# Mutating a nanobody against a Sphaerotilus nucleotidyltransferase domain

The nanobody covered a surface made mostly of loops on its target, a nucleotidyltransferase domain-containing protein from Sphaerotilus sp. A hydrophobic loop lay beside a more polar one, with the N-terminal segment and parts of helices around them. All structures and binding effects described here are computed predictions, not experimental findings.

Target sequence: MTFGIAQRHLDALRQVFARHATVDQVLVFGSRARGTARPGSDIDLAVMAPRMDDAEFTTLWNEIDALPILFKIDLLHWDRITNPALKQNAAREGRPLSLPATAKHTTASPT

Starting nanobody: EVQLVESGGGLVQTGGSLRLSCTASGSISSFEAIGWYRQVPGTQYELVAGIKSSGQTFYEDSVKGRFTISRDNAKNTLYLQMNSLKPEDTGMYYCAGRLLSLRGLSWGQGTQVTVSS

Numbering runs sequentially along each chain, without an antibody scheme. At the start, the binder's framework residues Tyr37 and Leu47 rested against target Leu70, in the hydrophobic loop. CDR2 met the target between Asp65 and Leu70, while CDR3 spanned the hydrophobic loop and the one carrying target Gly40 and Asp42.

## Step 1: Arg98Trp

Arg98, in the binder's CDR3, hydrogen-bonded to the backbone of target Leu70 and lay against Phe71 and Lys72. Predicted affinity after Arg98Trp turned out lower, so the starting design remained the parent sequence. The mutant could not be placed reliably on the target. Perhaps a rigid indole could not follow arginine's path to that backbone.

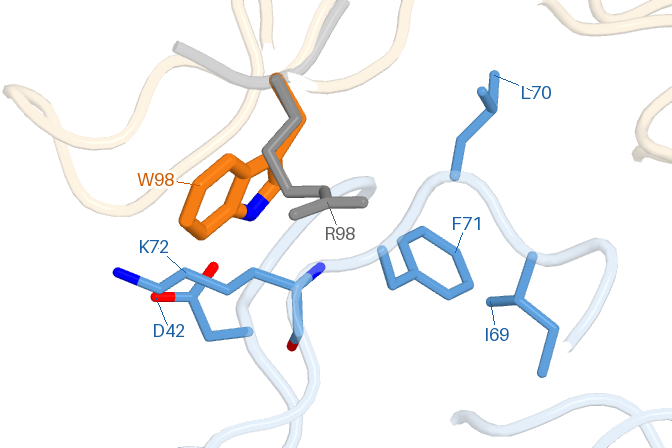
Arg98Trp overlaid on the parent pose, with the old side chain gray, the new one orange, and target Asp42 and Ile69 to Lys72 blue. These views use one predicted model apiece and draw its polar contacts as dashes; the text follows the consensus of the predictions, so the two can differ.

## Step 2: Thr57Ile

Thr57, in CDR2, had no lasting contact with the target. The prediction classed Thr57Ile as affinity-enhancing, and it entered the parent sequence. Isoleucine made no consistent contact either, but binder Ala33 now touched target Leu70. The benefit may have been indirect, through a shift in how the binder's loops sat.

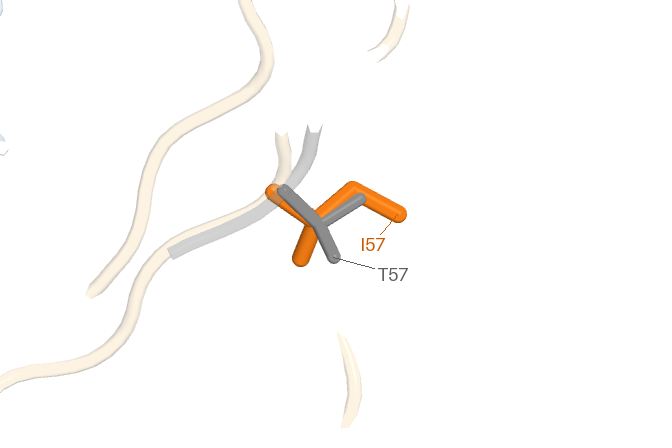
Thr57Ile, with no target residue near enough to be drawn.

## Step 3: Arg98Gln

Arg98Gln put a neutral amide in place of the arginine that engaged target Leu70, Phe71 and Lys72. The result was essentially no change in predicted binding, and arginine stayed. Glutamine kept the bond to the Leu70 backbone and the contact with Lys72, but not Phe71, and binder Phe58 lost target Ile69. This suggested that the hydrogen bond mattered more than the positive charge.

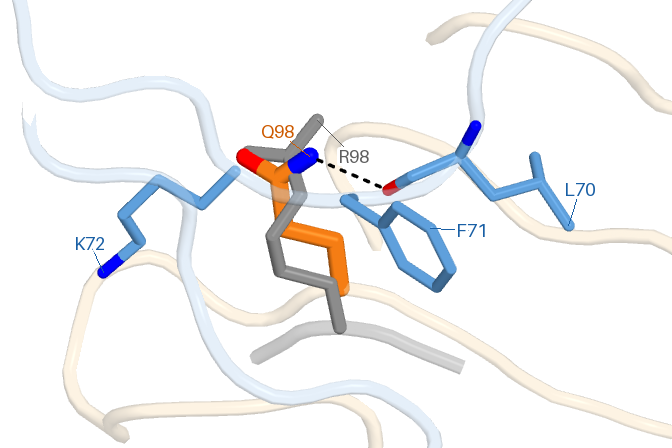
Arg98Gln beside target Leu70, Phe71 and Lys72.

## Step 4: Ile34Glu

Ile34, in CDR1, only grazed target Leu70. Checked in silico, Ile34Glu looked like a large upgrade, and it was carried forward with Thr57Ile.

Glutamate itself still hardly reached Leu70. However, binder Tyr37 gained packing and a hydrogen bond with target His9, along with a hydrogen bond to the Leu70 backbone. Binder Tyr45, Phe58 and Arg103 lost packing against target Pro39, Ile69 and Asp42, respectively. The interface seemed to have resettled, though the contacts did not show how glutamate caused that.

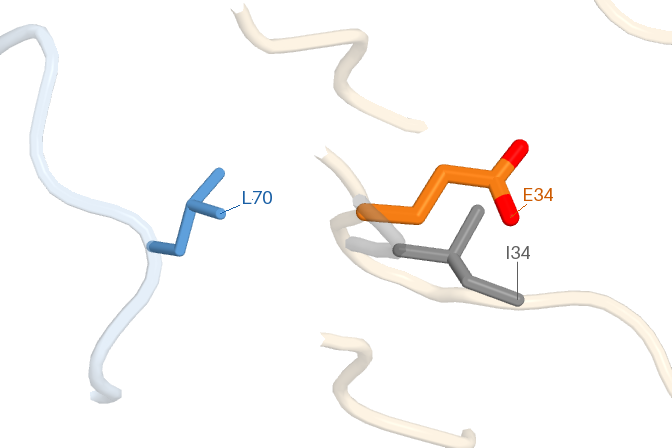
Ile34Glu near target Leu70.

## Step 5: Gly35Tyr

Gly35, also in CDR1, sat just within reach of target Leu70. According to the prediction, Gly35Tyr made the binder far worse at holding the target, and glycine was retained. No dependable arrangement of the complex emerged. An aromatic ring probably needed space that Leu70 occupied.

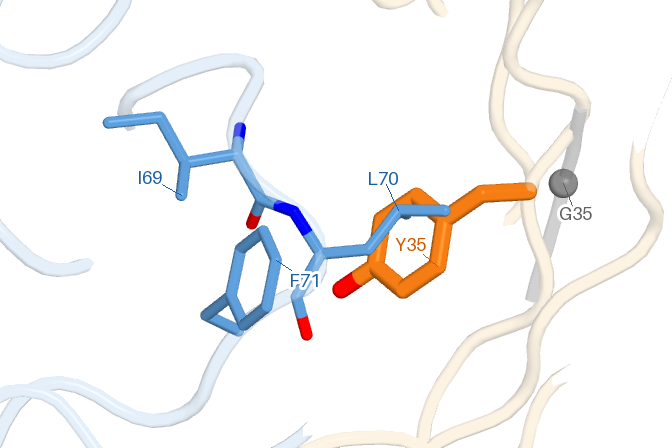
Gly35Tyr overlaid on the parent pose, with target Ile69, Leu70 and Phe71.

## Step 6: Leu105Val

Leu105, in CDR3, nestled against target Gly40, Leu70 and Phe71, and its backbone hydrogen-bonded to that of Gly40. Computed affinity following Leu105Val came out far lower, and the mutation was dropped.

Valine kept the backbone bond and still touched Gly40 and Phe71, but no longer reached Leu70. Binder Tyr37 and Tyr45 lost their bonds to the backbones of target Leu70 and Ala6, respectively, and binder Gln44 came off Ala6. A side chain shorter by one carbon apparently loosened the fit well beyond its own site.

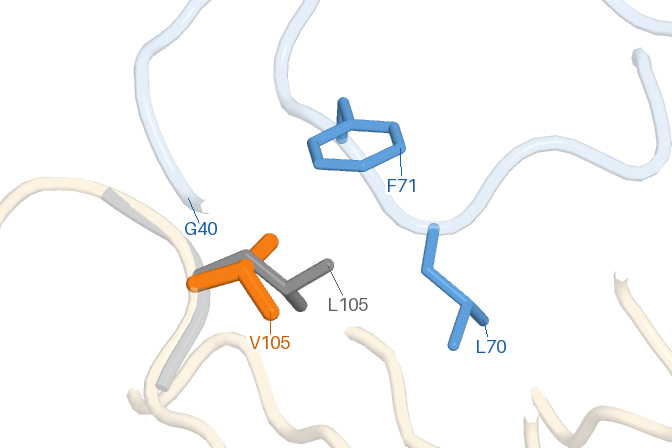
Leu105Val with target Gly40, Leu70 and Phe71.

## Step 7: Lys52Arg

Lys52, in CDR2, donated hydrogen bonds to the backbone of target Asp65 and Leu67, where a helix gave way to a loop. Lys52Arg was classed as roughly affinity-neutral in the model, so lysine stayed. Arginine made the same bonds, although binder Ala33 lost target Leu70 and binder Gln56 lost its bond to the target Ala66 backbone. Exposed carbonyls at the end of a helix generally welcome a positively charged donor, and either residue could presumably serve.

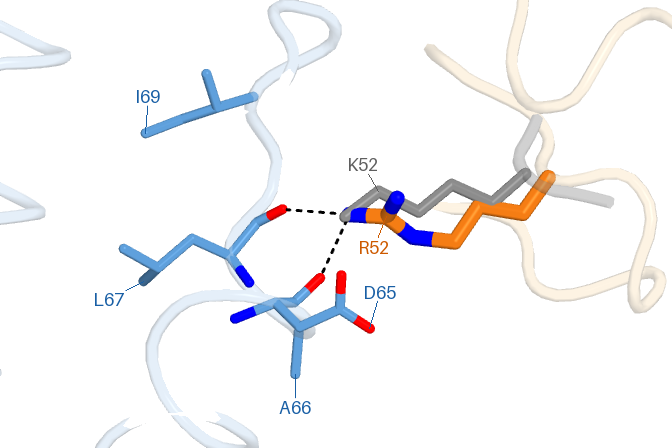
Lys52Arg with target Asp65, Ala66, Leu67 and Ile69.

## Step 8: Lys52Val

Lys52Val exchanged that same backbone-binding lysine for a short hydrophobic residue. It gave a far worse predicted binder and was set aside. Valine had no stable target contact, and binder Tyr45 lost its hold on target Ala6 and Phe71. Taken with the arginine result, this pointed to a need for a long hydrogen-bond donor.

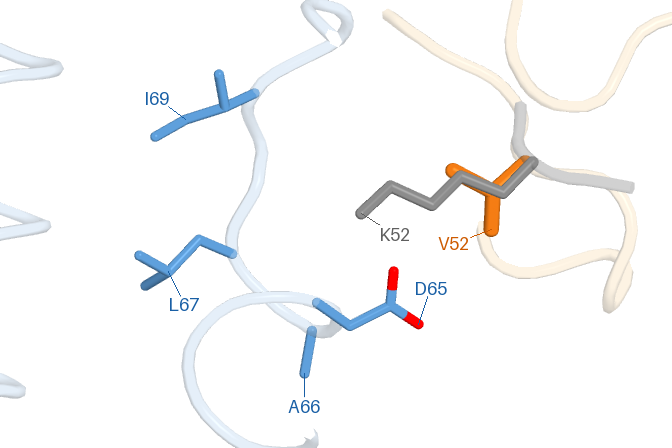
Lys52Val with target Asp65, Ala66, Leu67 and Ile69.

## Step 9: Leu105Tyr

Leu105Tyr introduced an aromatic ring where leucine met target Gly40, Leu70 and Phe71. In silico it looked like a severe downgrade, and the parent sequence was unchanged. The mutant's position on the target was uncertain. If valine had been too short for this space, tyrosine was plausibly too large.

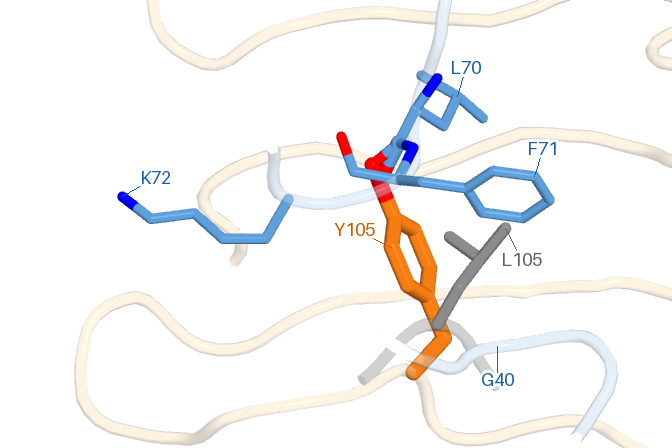
Leu105Tyr with target Gly40, Leu70, Phe71 and Lys72.

## Step 10: Gly35Thr

Gly35Thr added a small branched side chain where glycine brushed target Leu70. The prediction had the binder holding the target far less well, so glycine stayed. The model settled on no trustworthy pose. Even a modest side chain may have crowded Leu70 or disturbed the binder's own fold.

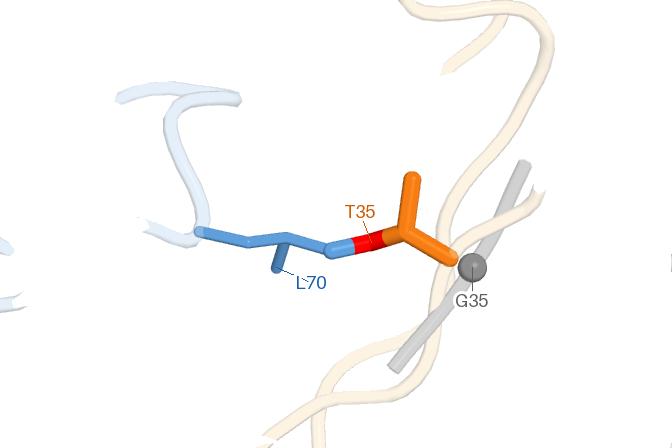
Gly35Thr near target Leu70.

## Step 11: Leu105Asn

Leu105Asn roughly preserved the shape of the leucine lying against target Gly40, Leu70 and Phe71, but made it polar. Modelled affinity turned out far lower, and leucine was kept. There was no reliable pose to inspect, but burying an amide against hydrophobic side chains would likely cost hydration with little in return.

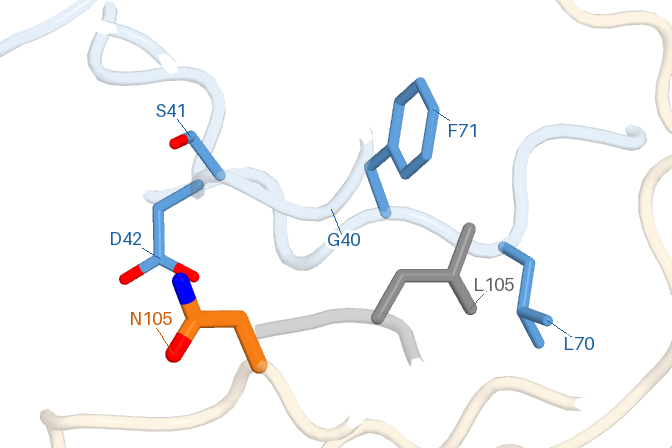
Leu105Asn with target Gly40, Ser41, Asp42, Leu70 and Phe71.

## Step 12: Phe58Asn

Phe58, in CDR2, leaned on target Pro68 and Leu70. Phe58Asn was predicted to be affinity-enhancing, and it joined Thr57Ile + Ile34Glu in the parent sequence. Asparagine touched only Pro68, and binder Trp107 lost its hydrogen bond to the target Pro39 backbone. These losses did not explain the gain, although they suggested that the ring was dispensable.

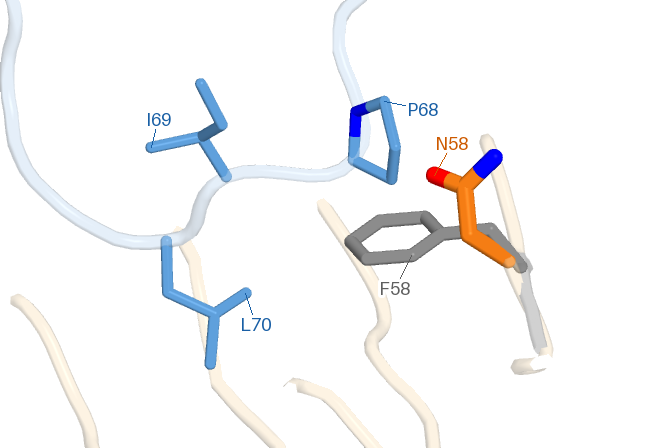
Phe58Asn with target Pro68, Ile69 and Leu70.

## Step 13: Leu105Val

Leu105Val recurred, now alongside Asn58, in a parent whose leucine still contacted target Gly40, Leu70 and Phe71. It again gave a far worse predicted binder and was not kept. Valine lost Leu70 while keeping its other contacts. Binder Trp107 regained its bond to target Pro39, but binder Tyr45 lost its bond to target Ala6, and binder Gln56 its packing on target Ala66. The repeat strengthened the inference that this side chain had to reach Leu70.

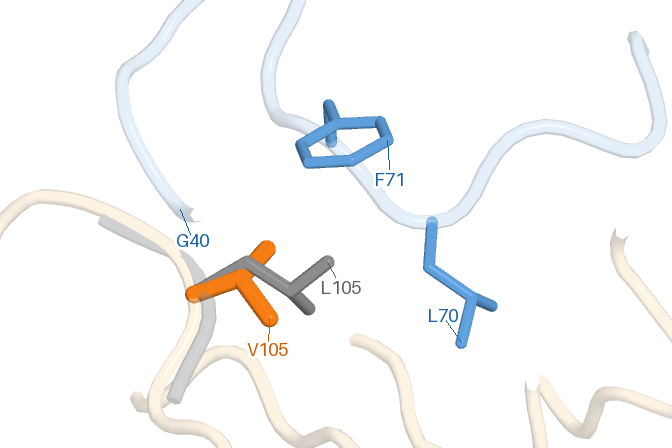
Leu105Val beside target Gly40, Leu70 and Phe71.

## Step 14: Gly35Pro

Gly35Pro replaced the flexible glycine at the edge of target Leu70 with a constrained ring. According to the prediction, it made the binder much worse at holding the target, and it was discarded. The complex had no well-defined geometry. Proline may have strained the backbone, but lack of room was the simplest explanation that also covered tyrosine and threonine.

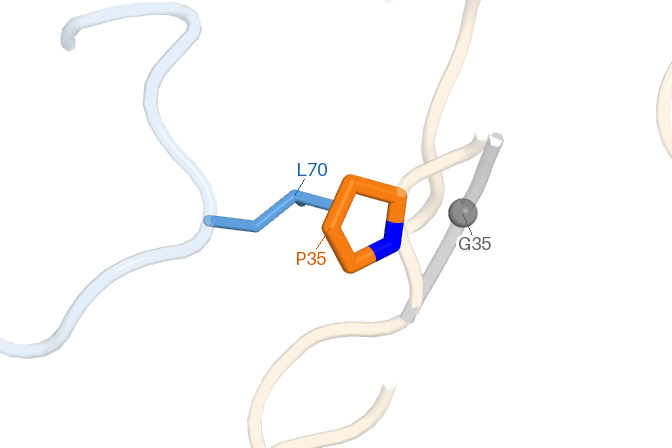
Gly35Pro overlaid on the parent pose, with target Leu70.

## Step 15: Gly104Arg

In this parent, Gly104 of CDR3 made only glancing contact with target Gly40 and Asp42. Predicted affinity following Gly104Arg was far lower, and glycine remained. Arginine lay against Gly40 but brought its positive charge close to target Arg38. Binder Gln44 and Tyr45 lost target Met1, and Tyr45 lost its bond to target Ala6. Charge repulsion was a likely contributor, perhaps with the loss of glycine's flexibility.

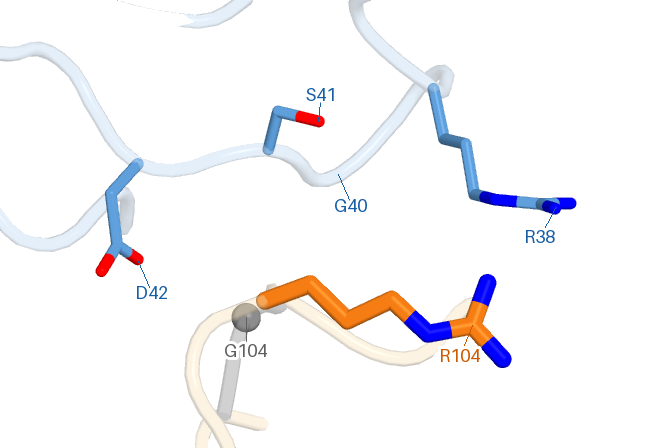
Gly104Arg with target Arg38, Gly40, Ser41 and Asp42.

## Step 16: Arg98Asn

Arg98Asn shortened the side chain that bonded to the target Leu70 backbone and rested on Phe71 and Lys72. Checked in silico, it looked like a downgrade, and arginine was retained. Asparagine touched only Lys72. Binder Gln44 and Tyr45 again lost target Met1, and the Tyr45 bond to target Ala6 went too. Unlike glutamine, asparagine was probably too short to reach the Leu70 backbone.

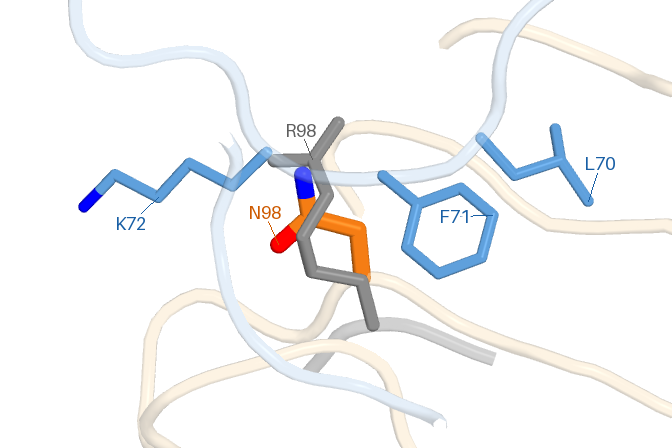
Arg98Asn with target Leu70, Phe71 and Lys72.

## Ile34Glu + Thr57Ile + Phe58Asn

The best design carried Ile34Glu + Thr57Ile + Phe58Asn. It was predicted to bind far better than the starting nanobody, and its interface was modelled with confidence.

Final sequence: EVQLVESGGGLVQTGGSLRLSCTASGSISSFEAEGWYRQVPGTQYELVAGIKSSGQINYEDSVKGRFTISRDNAKNTLYLQMNSLKPEDTGMYYCAGRLLSLRGLSWGQGTQVTVSS

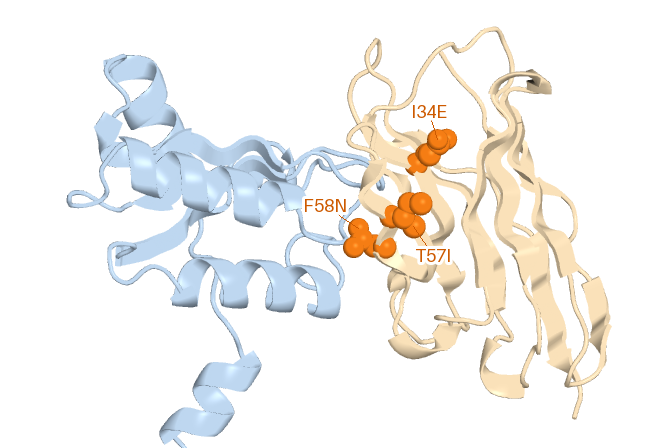
The whole final complex, with the target pale blue, the binder pale orange, and the side chains from Ile34Glu + Thr57Ile + Phe58Asn as orange spheres.

## What this target wants from a binder

The predictions favored a binder that enclosed target Leu70, here with Ala33, Tyr37, Leu47 and Leu105. Binder position 105 appeared to need leucine's length and hydrophobicity, and position 35 did best as glycine. They also favored long donors reaching the target's backbone: lysine or arginine at binder position 52, and arginine or glutamine at 98.

Around that center, binder Tyr37 bonded to target His9, binder Gln44 and Tyr45 covered the target's N-terminal segment, and binder Trp107 lay on target Pro39 and Phe71. Salt bridges joined binder Glu46 and Glu60 to target Arg8, and binder Arg103 to target Asp42. None of these surrounding binder residues was mutated, so their importance remained untested.

The predictions argued against adding a side chain at binder position 35, short residues at 52 or 98, tryptophan at 98, smaller, bulkier or polar replacements at 105, and arginine at 104 near target Arg38. They favored binder Glu34, Ile57 and Asn58, none of which gained a target contact of its own, so the benefit of these residues probably lay in how the rest of the binder met the target.